# Changing a nanobody's residues against a nuclease-domain target

The target is a Phage-Barnase-EndoU-ColicinE5/D-RelE like nuclease 2 domain-containing protein from Bacteroidota.

Target sequence: MAIEVKTDGENLIFEDYEKRRITIKQNDYLELMSLEEKRAVRPALEDCLKNPTEVWWNKEEIEAVDYFYYKYIKLFSNLVFVAFVVIDDASNFELNNFYAYNENEFKLAEQERKGQLILSNSR

Starting nanobody, numbered sequentially along the chain: QVQLVESGGGLVQAGGSLRLACIASGRSFRRYIFAWFRQAPGKEREFVAAIGNIGSPTYYGESVKGRFTISRDNAKNTVYLQMNRLKPEDTAVYFCAADLGVVGRLLAPESYDFWGQGTQVTVSS

Predicted starting complex, target first:
Amino acid sequence: MAIEVKTDGENLIFEDYEKRRITIKQNDYLELMSLEEKRAVRPALEDCLKNPTEVWWNKEEIEAVDYFYYKYIKLFSNLVFVAFVVIDDASNFELNNFYAYNENEFKLAEQERKGQLILSNSR
Amino acid sequence: QVQLVESGGGLVQAGGSLRLACIASGRSFRRYIFAWFRQAPGKEREFVAAIGNIGSPTYYGESVKGRFTISRDNAKNTVYLQMNRLKPEDTAVYFCAADLGVVGRLLAPESYDFWGQGTQVTVSS
Repeated sequence: MAIEVKTDGENLIFEDYEKRRITIKQNDYLELMSLEEKRAVRPALEDCLKNPTEVWWNKEEIEAVDYFYYKYIKLFSNLVFVAFVVIDDASNFELNNFYAYNENEFKLAEQERKGQLILSNSR
Repeated sequence: QVQLVESGGGLVQAGGSLRLACIASGRSFRRYIFAWFRQAPGKEREFVAAIGNIGSPTYYGESVKGRFTISRDNAKNTVYLQMNRLKPEDTAVYFCAADLGVVGRLLAPESYDFWGQGTQVTVSS
């Protein structure tokens, strides 16, 4: 898939369903996509951010520190894709990680549907 | 890149408890998911527990659910496995594993790129 990559010289920039900027530092992205099988799911990642099936908002406290994050979930016919986006101290949206669940793992993917549902599309 | 070192293994009597630690070195600790696997002699590696990059979600193998708890301390770059009500069948080498960008089989060892050297847990009857 030939999608133009936007950058501000230090970060890769993705766009979500509300046209919000979701960033990741280039070195962090290279680590995330270090293997060909991971690079192969990049189109699913981009589609998940732009056209999610569901978006969940969460706040979790771990050792007296609050973490705020979104899970963008896209349902494909044989795959559940989850993009994990954290909100940093400066209120920036940062791509943190992703999970691509096979059909055999759809029960495990149900645990991603947690928190406050803020978007639900039937497509 | 992350390097993983396990600790906390040892000999314990059945019914006892141990806490394993996995210390991660390298950058981007908060991006990794972590898992514990174990391997008894002559057996395949068995999934024990996994924890998401913030601390949720958590997943447990059926044989340890309710007895083991996985957690992470982002300030110390450490993942823990609290093992309670230990049984002789829990005897194994326990491995910490980590990955970025999980594709497919979350419970399978081949889905994880980074591994520690393992720590021995022996539960005597």

Nothing here was measured in a laboratory: the structures and the binding outcomes are all computational predictions.

## N53→Y + L100→I

The first mutant makes two changes to the starting nanobody, which serves as the reference. In CDR2, N53 becomes a large aromatic tyrosine. In CDR3, L100 becomes isoleucine, a greasy residue of similar size but different shape. Does the pair help?

Result: Predicted affinity is higher, and this mutant becomes the reference. N53 packs against the target's F84 and hydrogen-bonds to its N96 and Y99; Y53 keeps only the F84 packing. I100 still packs on target L32 but no longer on E31. New hydrogen bonds appear nearby, from S28 to target E31 and from S56 to target Y99, and these may offset the losses. Which change matters more is unresolved.

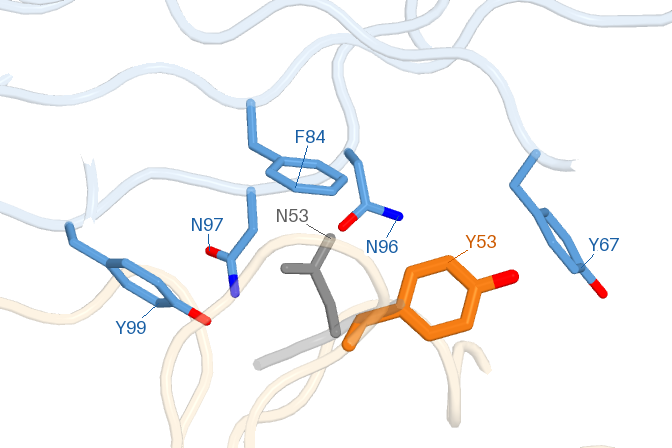
Close-up of N53→Y, with the old side chain gray, the new one orange and target residues Y67, F84, N96, N97 and Y99 blue. Only one of the repeated predictions is pictured each time, with dashes for its possible hydrogen bonds; the description keeps to bonds found in a majority of the models.

## R31→Y + Y59→A

R31, in CDR1, loses its positive charge and becomes tyrosine. Y59, at the end of CDR2, is cut down to alanine. Can the interface absorb both?

Result: This mutant ranks far worse in the predictions, so the reference stands. R31 forms salt bridges with the target's D28 and E94, while Y59 packs on target L108 and Q111. The model offers no reliable placement for the mutant, so new contacts cannot explain the drop. One likely factor is that tyrosine cannot replace arginine's charge beside two acidic residues.

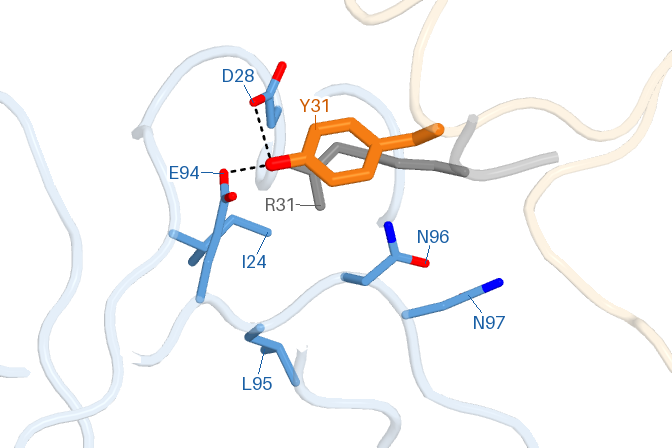
Close-up of R31→Y with target residues I24, D28, E94, L95, N96 and N97.

## R31→L + G101→V

Here R31 becomes leucine, which is greasy and uncharged. In CDR3, G101 gains a side chain by becoming valine. What happens to the computed complex?

Result: The mutant is predicted to destabilize the complex by a large margin, and the reference is kept. L31 packs on target D28, E31, L32 and N96 but has no salt bridge. V101 meets target L35 and E37, losing the backbone hydrogen bond that G101 made to target N97. The whole pose shifts, and R27 also loses its salt bridges to target D28 and E31. Leucine's lack of charge probably contributes, though the two changes cannot be separated.

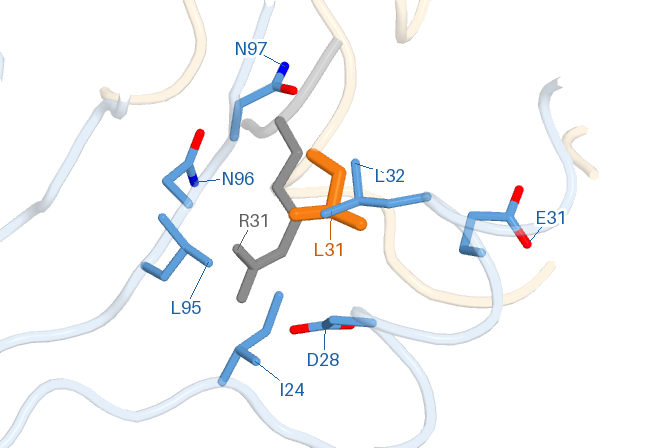
Close-up of R31→L with target residues I24, D28, E31, L32, L95, N96 and N97.

## G52→P + I100→Y + V102→I + D113→S

Four changes come together. G52 in CDR2 becomes the more rigid proline. In CDR3, I100 becomes tyrosine, V102 grows into isoleucine, and D113 gives up its negative charge to become serine. Do they work as a set?

Result: The mutant outperforms the reference in silico, and all four changes are carried forward. Y100 packs on target E31, L32 and N97, and its side chain hydrogen-bonds to the backbone of target N96. I102 keeps its packing on target Y99 and its backbone pairing with F98 and A100. P52 touches target Y99 only lightly, as G52 did. S113 loses a salt bridge to target K38. Tyrosine's larger, partly polar side chain plausibly helps at 100, but the set cannot be divided.

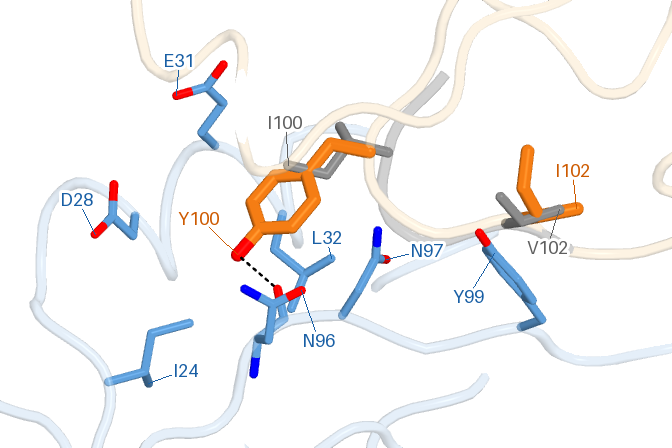
Close-up of I100→Y and V102→I with target residues I24, D28, E31, L32, N96, N97 and Y99.

## S28→D + Y53→S + D99→E + I102→R

S28 in CDR1 becomes negatively charged aspartate, and Y53 in CDR2 shrinks to serine. In CDR3, D99 lengthens to glutamate and I102 becomes positively charged arginine. Is the new mix of charges welcome?

Result: Predicted affinity falls sharply, so the reference is unchanged. Y53 had packed on target I62 and hydrogen-bonded to Y67; S53 only grazes N96. E99 loses the salt bridge D99 made with target K38. R102 does find a salt bridge with target E37, but the pose moves and R27 loses its own salt bridges. Serine is probably too small to replace the aromatic ring at 53, though four changes share the blame.

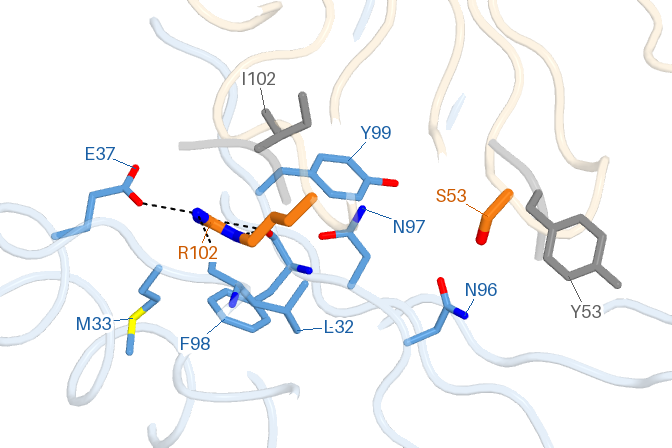
Close-up of I102→R and Y53→S, the old binder laid onto the new pose, with target residues L32, M33, E37, N96, N97, F98 and Y99.

## G55→N + G104→S

Two glycines gain side chains: G55, in CDR2, becomes asparagine, and G104, in CDR3, becomes serine. Is there room for them?

Result: This mutant ranks far worse than the reference, which remains in place. N55 keeps the backbone hydrogen bonds that G55 made to target E60 and K71. The visible loss is at 104, where G104's backbone pairing with target A100 and N102 gives way to light contact. Neighboring L106 also loses its packing on target Y99 and Y101. The added side chain at 104 may disturb the pairing, but the mutant does not isolate it.

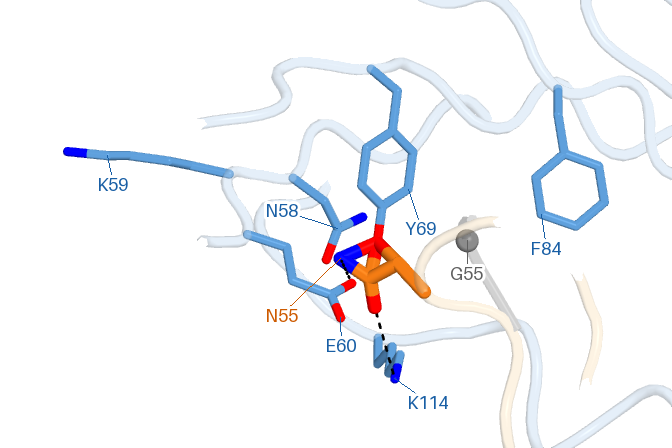
Close-up of G55→N with target residues N58, K59, E60, Y69, F84 and K114.

## R31→N + Y53→W

R31 becomes asparagine, which is polar but uncharged. Y53 becomes tryptophan, a still larger aromatic. Where does the balance fall?

Result: Predicted affinity is about the same, so the reference is retained. N31 gives up the salt bridges to target D28 and E94, but hydrogen-bonds to N96 and keeps its backbone hydrogen bond to N97. W53 packs on target I62, Y67 and N96, without the hydrogen bond Y53 made to Y67. Tryptophan's broader packing may compensate for the missing charge at 31.

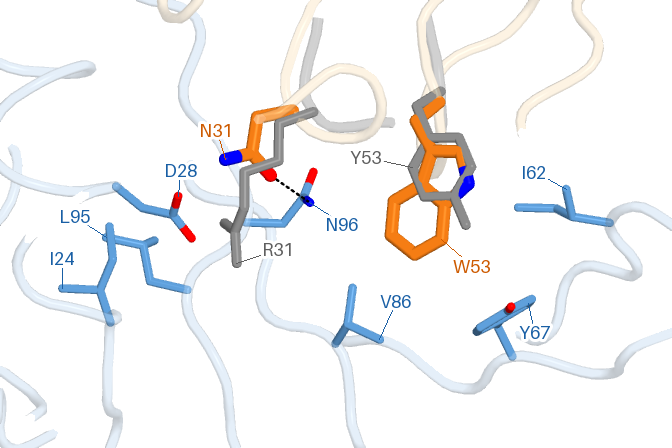
Close-up of R31→N and Y53→W with target residues I24, D28, I62, Y67, V86, L95 and N96.

## I102→V + R105→V

Both changes are in CDR3 and both introduce valine. I102 becomes slightly smaller, while R105 loses its long, charged side chain. How much does that matter?

Result: Predicted affinity is far lower, and the reference holds. V102 still packs on target Y99 and pairs with the backbone of A100, but the pairing with F98 is gone. V105 touches only target E105, where R105 also packed on N104. Valine's smaller size may leave the contact at 102 less well filled. These modest differences do not fully explain so large a drop.

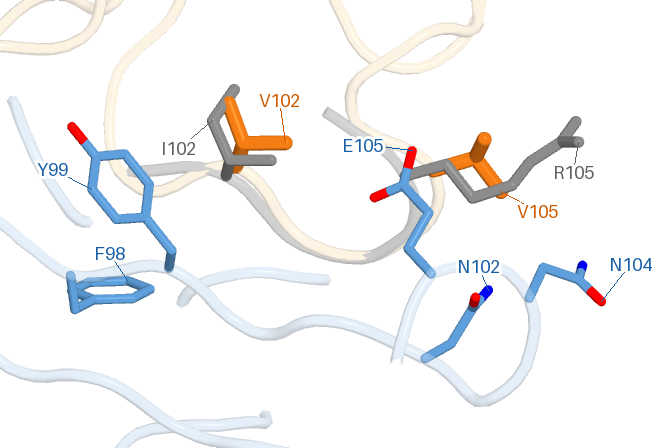
Close-up of I102→V and R105→V with target residues F98, Y99, N102, N104 and E105.

## S28→D + Y53→T + S56→G + V103→T

S28 again becomes aspartate. In CDR2, Y53 becomes threonine and S56 loses its side chain to become glycine. In CDR3, V103 becomes threonine, similar in size but more polar. What is the combined effect?

Result: The mutant underperforms in silico, and the reference stays. D28 of the binder now sits near D28 of the target, and two negative charges repel, which is a plausible part of the cost. T53 packs on target F84 and Y99 instead of I62 and Y67. G56 swaps a hydrogen bond to target E112 for a backbone one to K71. T103 still packs on target K38, V41 and F98, so its contacts show no clear penalty.

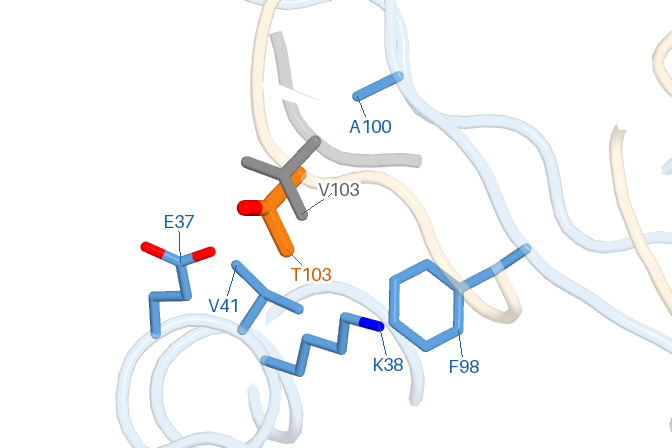
Close-up of V103→T with target residues E37, K38, V41, F98 and A100.

## Y53→F + R105→E

Y53 becomes phenylalanine, which keeps the ring but drops the hydroxyl. R105, in CDR3, reverses its charge by becoming glutamate. Would this exchange pay off?

Result: Predicted affinity rises, and this mutant becomes the reference. F53 still packs on target I62 and Y67, though the hydrogen bond to Y67 is lost. E105 of the binder hydrogen-bonds to target N102 and N104, contacts R105 did not make, despite lying near the like-charged E105 of the target. Those polar contacts may outweigh the repulsion, but the two changes were not tested apart.

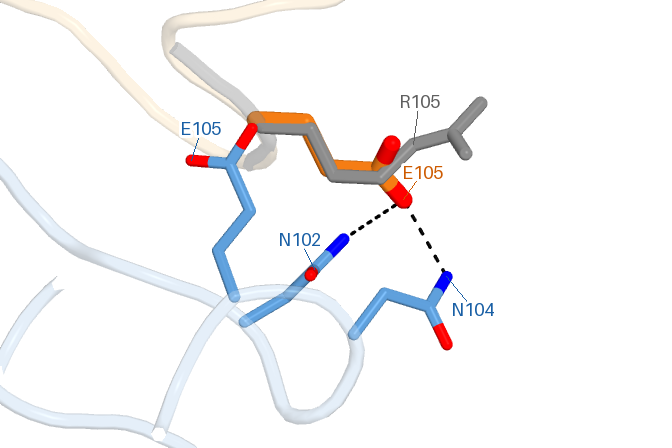
Close-up of R105→E with target residues N102, N104 and E105.

## Y59→W + G101→F

Two larger aromatics arrive: Y59 becomes tryptophan in CDR2, and G101 becomes phenylalanine in CDR3. Does more surface mean a better partner?

Result: The mutant is predicted to destabilize the complex strongly, so the reference does not change. Locally, contact increases: W59 packs on target Y99, Y101 and L108, and F101 on I24, L32, N97 and F98. Yet 101 loses its backbone hydrogen bond to target N97, and S28 loses its hydrogen bonds to D28 and E31. A bulky ring where glycine had been may force these adjustments, an inference the paired change leaves uncertain.

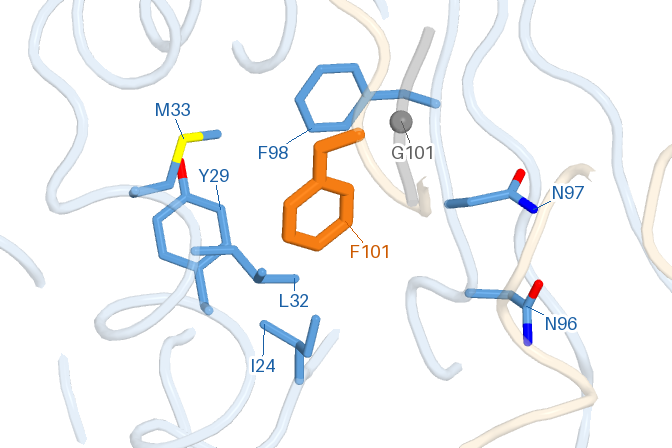
Close-up of G101→F with target residues I24, Y29, L32, M33, N96, N97 and F98.

## I54→M + G55→W

Neighbors in CDR2 change together. I54 becomes the more flexible methionine, and G55 becomes tryptophan. Can the loop accommodate them?

Result: This mutant ranks far worse, leaving the reference as it was. I54 packs on target I62, Y67 and Y69, while G55 makes backbone hydrogen bonds to E60 and K71. No dependable pose emerges for the mutant, so its contacts cannot be compared. Going from glycine to tryptophan is the larger jump in size and may be the harder one to fit.

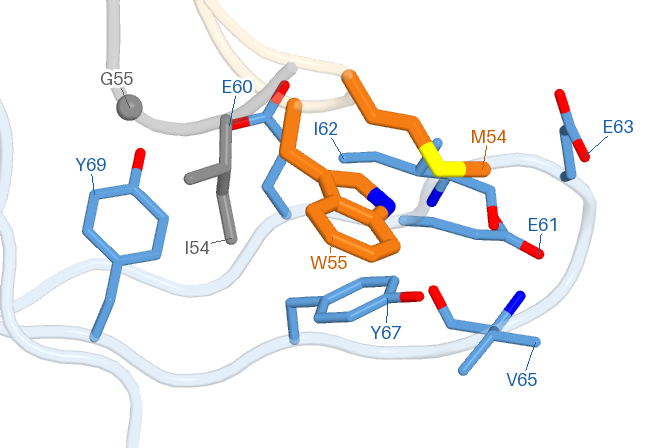
Close-up of G55→W and I54→M, the variant laid onto the earlier design's pose, with target residues E60, E61, I62, E63, V65, Y67 and Y69.

## R27→L + I102→W

R27, in CDR1, becomes uncharged leucine. I102, in CDR3, becomes the much larger tryptophan. What does the interface make of them?

Result: Predicted affinity drops by a large amount, and the reference is kept. R27 forms salt bridges with target D28 and E31; I102 packs on Y99 and pairs through its backbone with F98 and A100. The mutant's position is too uncertain to show what replaces them. Leucine cannot supply the positive charge that suits this acidic patch, but tryptophan may be equally to blame.

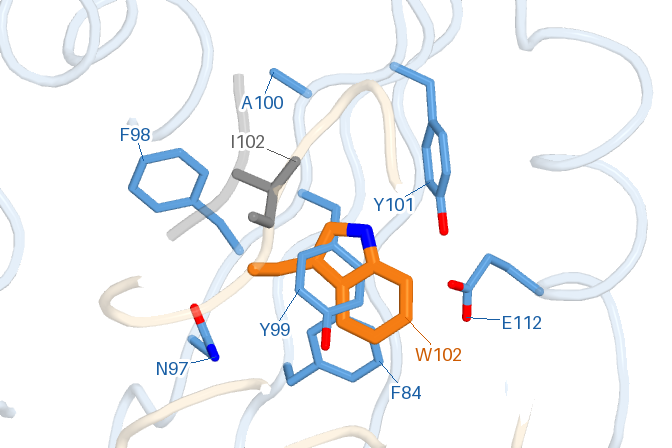
Close-up of I102→W, the variant laid onto the earlier design's pose, with target residues F84, N97, F98, Y99, A100, Y101 and E112.

## S28→Y + Y32→R + L106→V + S113→I

In CDR1, S28 becomes tyrosine and Y32 becomes arginine. In CDR3, L106 is trimmed to valine and S113 becomes greasy isoleucine. Does arginine near an acidic patch tip the result?

Result: The reference outperforms this mutant in silico by a wide margin and stays in place. S28 hydrogen-bonds to target D28 and E31, Y32 contacts E31, and L106 packs on Y99 and Y101. S113 has only slight contact. With four changes and no trustworthy pose, the contacts do not reveal the cause.

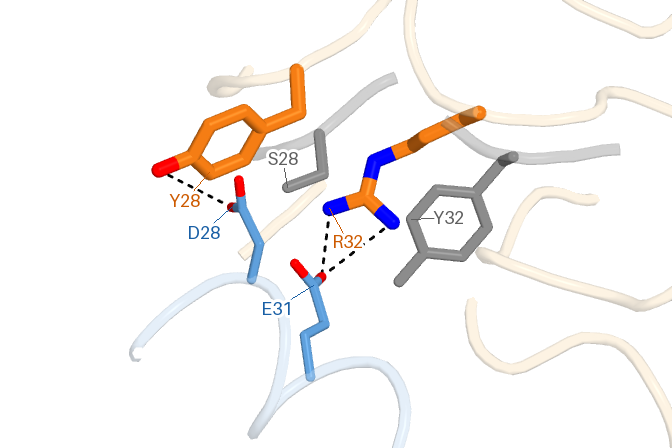
Close-up of S28→Y and Y32→R with target residues D28 and E31.

## R31→T + L107→I

R31 becomes threonine, short and uncharged. L107, late in CDR3, becomes isoleucine, keeping its greasy character. Is this pair gentle enough?

Result: Predicted affinity is much lower, so the reference remains. R31 had bridged target D28 and E94, and L107 had packed on L108. The model cannot place the mutant with confidence. Lost charge at 31 may contribute, but asparagine also lacks charge and held level alongside W53, so charge alone is not a complete explanation.

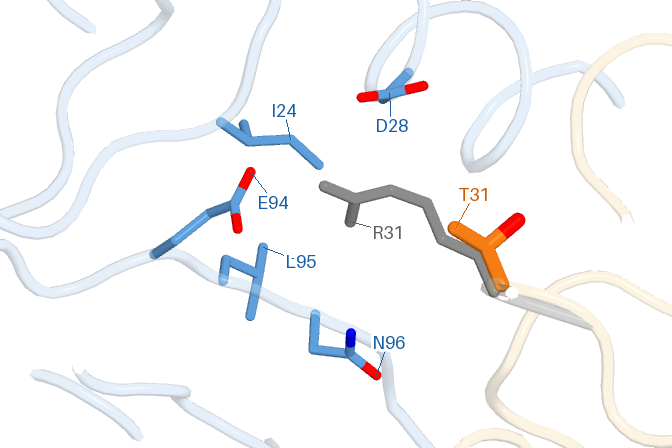
Close-up of R31→T, the variant laid onto the earlier design's pose, with target residues I24, D28, E94, L95 and N96.

## R27→Y + G55→R + V103→I + L107→A

R27 becomes tyrosine, while G55 becomes arginine, so a positive charge leaves CDR1 and another enters CDR2. In CDR3, V103 grows to isoleucine and L107 shrinks to alanine. Can the charge simply move?

Result: The mutant ranks far worse, and the reference is unchanged. R55 does gain a salt bridge to target D28 and a side-chain hydrogen bond to the backbone of N96. But the pose shifts: Y27 and I103 make only light contacts, away from their former partners, and A107 makes none that lasts. Alanine is probably too small to replace leucine's packing on target L108, one possible loss among several.

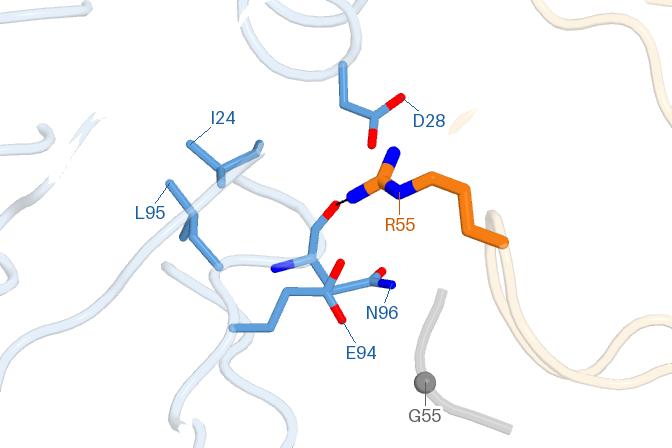
Close-up of G55→R, the old binder laid onto the new pose, with target residues I24, D28, E94, L95 and N96.

## S28→T + I102→T

Two threonines are introduced. S28 gains a methyl group but keeps its hydroxyl, while I102 becomes smaller and more polar. How sensitive are these sites?

Result: The mutant is predicted to destabilize the complex greatly, so the reference holds. S28 had hydrogen-bonded to target D28 and E31, and I102 had packed on Y99. No clear pose is available to show what changed. Threonine's greater polarity may suit the packing at 102 poorly, but the contribution of 28 is unknown.

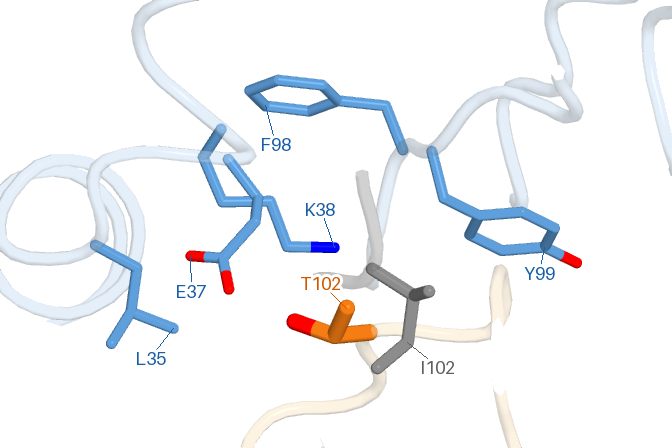
Close-up of I102→T with target residues L35, E37, K38, F98 and Y99.

## S56→Q + L107→E

S56, in CDR2, becomes the longer glutamine. L107, in CDR3, becomes negatively charged glutamate. Can polar side chains serve here?

Result: Predicted affinity is far lower, and the reference stays. S56 had hydrogen-bonded to target E112; Q56 only brushes E60, K71 and F84. E107 loses both the packing on target L108 and the backbone hydrogen bond to E105. F53 also loses its contact with I62. A charged side chain is a poor substitute for leucine against a greasy partner, a likely but unisolated cause.

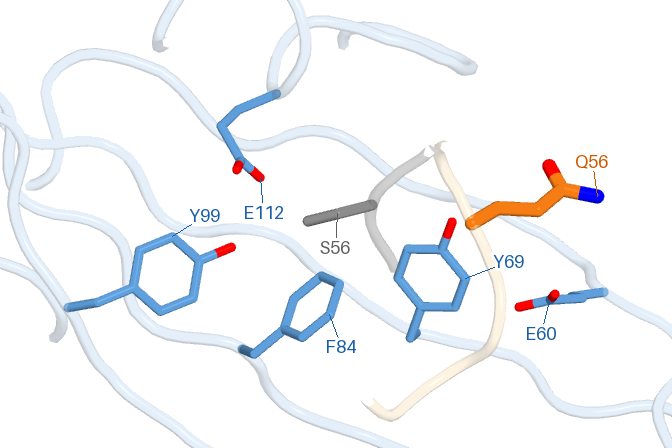
Close-up of S56→Q with target residues E60, Y69, F84, Y99 and E112.

## The best predicted design

The overall best is the mutant that introduced Y53→F + R105→E. Relative to the start it carries P52, F53, Y100, I102, E105 and S113, and its predicted affinity is far higher.

Best design: QVQLVESGGGLVQAGGSLRLACIASGRSFRRYIFAWFRQAPGKEREFVAAIPFIGSPTYYGESVKGRFTISRDNAKNTVYLQMNRLKPEDTAVYFCAADYGIVGELLAPESYSFWGQGTQVTVSS

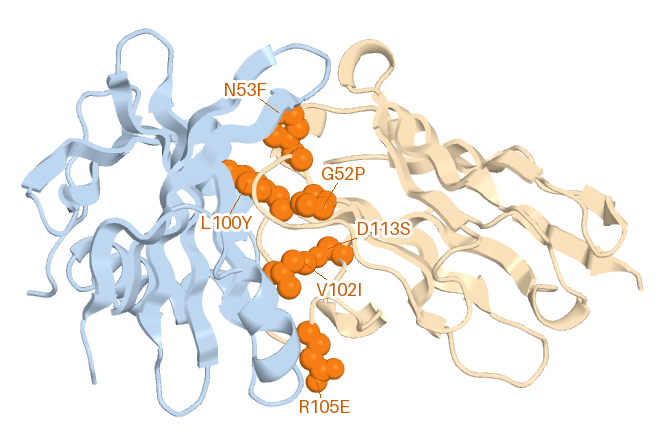
The whole final complex, with the target pale blue, the binder pale orange and the side chains that differ from the start shown as orange spheres.

## What this target wants from a binder

The predictions favor an aromatic residue at 53, facing the target's I62 and Y67. Tyrosine and phenylalanine appear in improved mutants and tryptophan in one that held level, while serine and threonine appear only in weaker ones. At 100, tyrosine suits the surface formed by target E31, L32, N96 and N97. At 102, isoleucine looks best: valine, threonine, tryptophan and arginine all came with losses, though always beside other changes.

In CDR1, positive charge suits the acidic patch around target D28, E31 and E94. R27 is worth keeping, and so is R31, with the reservation that asparagine at 31 was tolerated once. S28 should stay small and polar; aspartate there risks repulsion, and even threonine came with a loss.

Glycines at 55, 101 and 104 are best left alone, since every mutant that filled one ranked worse. Y59, I54, V103 and L107 supply packing that no tested replacement improved. D99 is worth keeping for its salt bridge with target K38. Glutamate at 105 can engage target N102 and N104, even with an acidic neighbor.

The main things to avoid are small or polar residues at the packing positions, negative charge near target D28, and bulk in place of glycine. Because every mutant combined changes, these are leanings, and testing single changes would be the way to firm them up.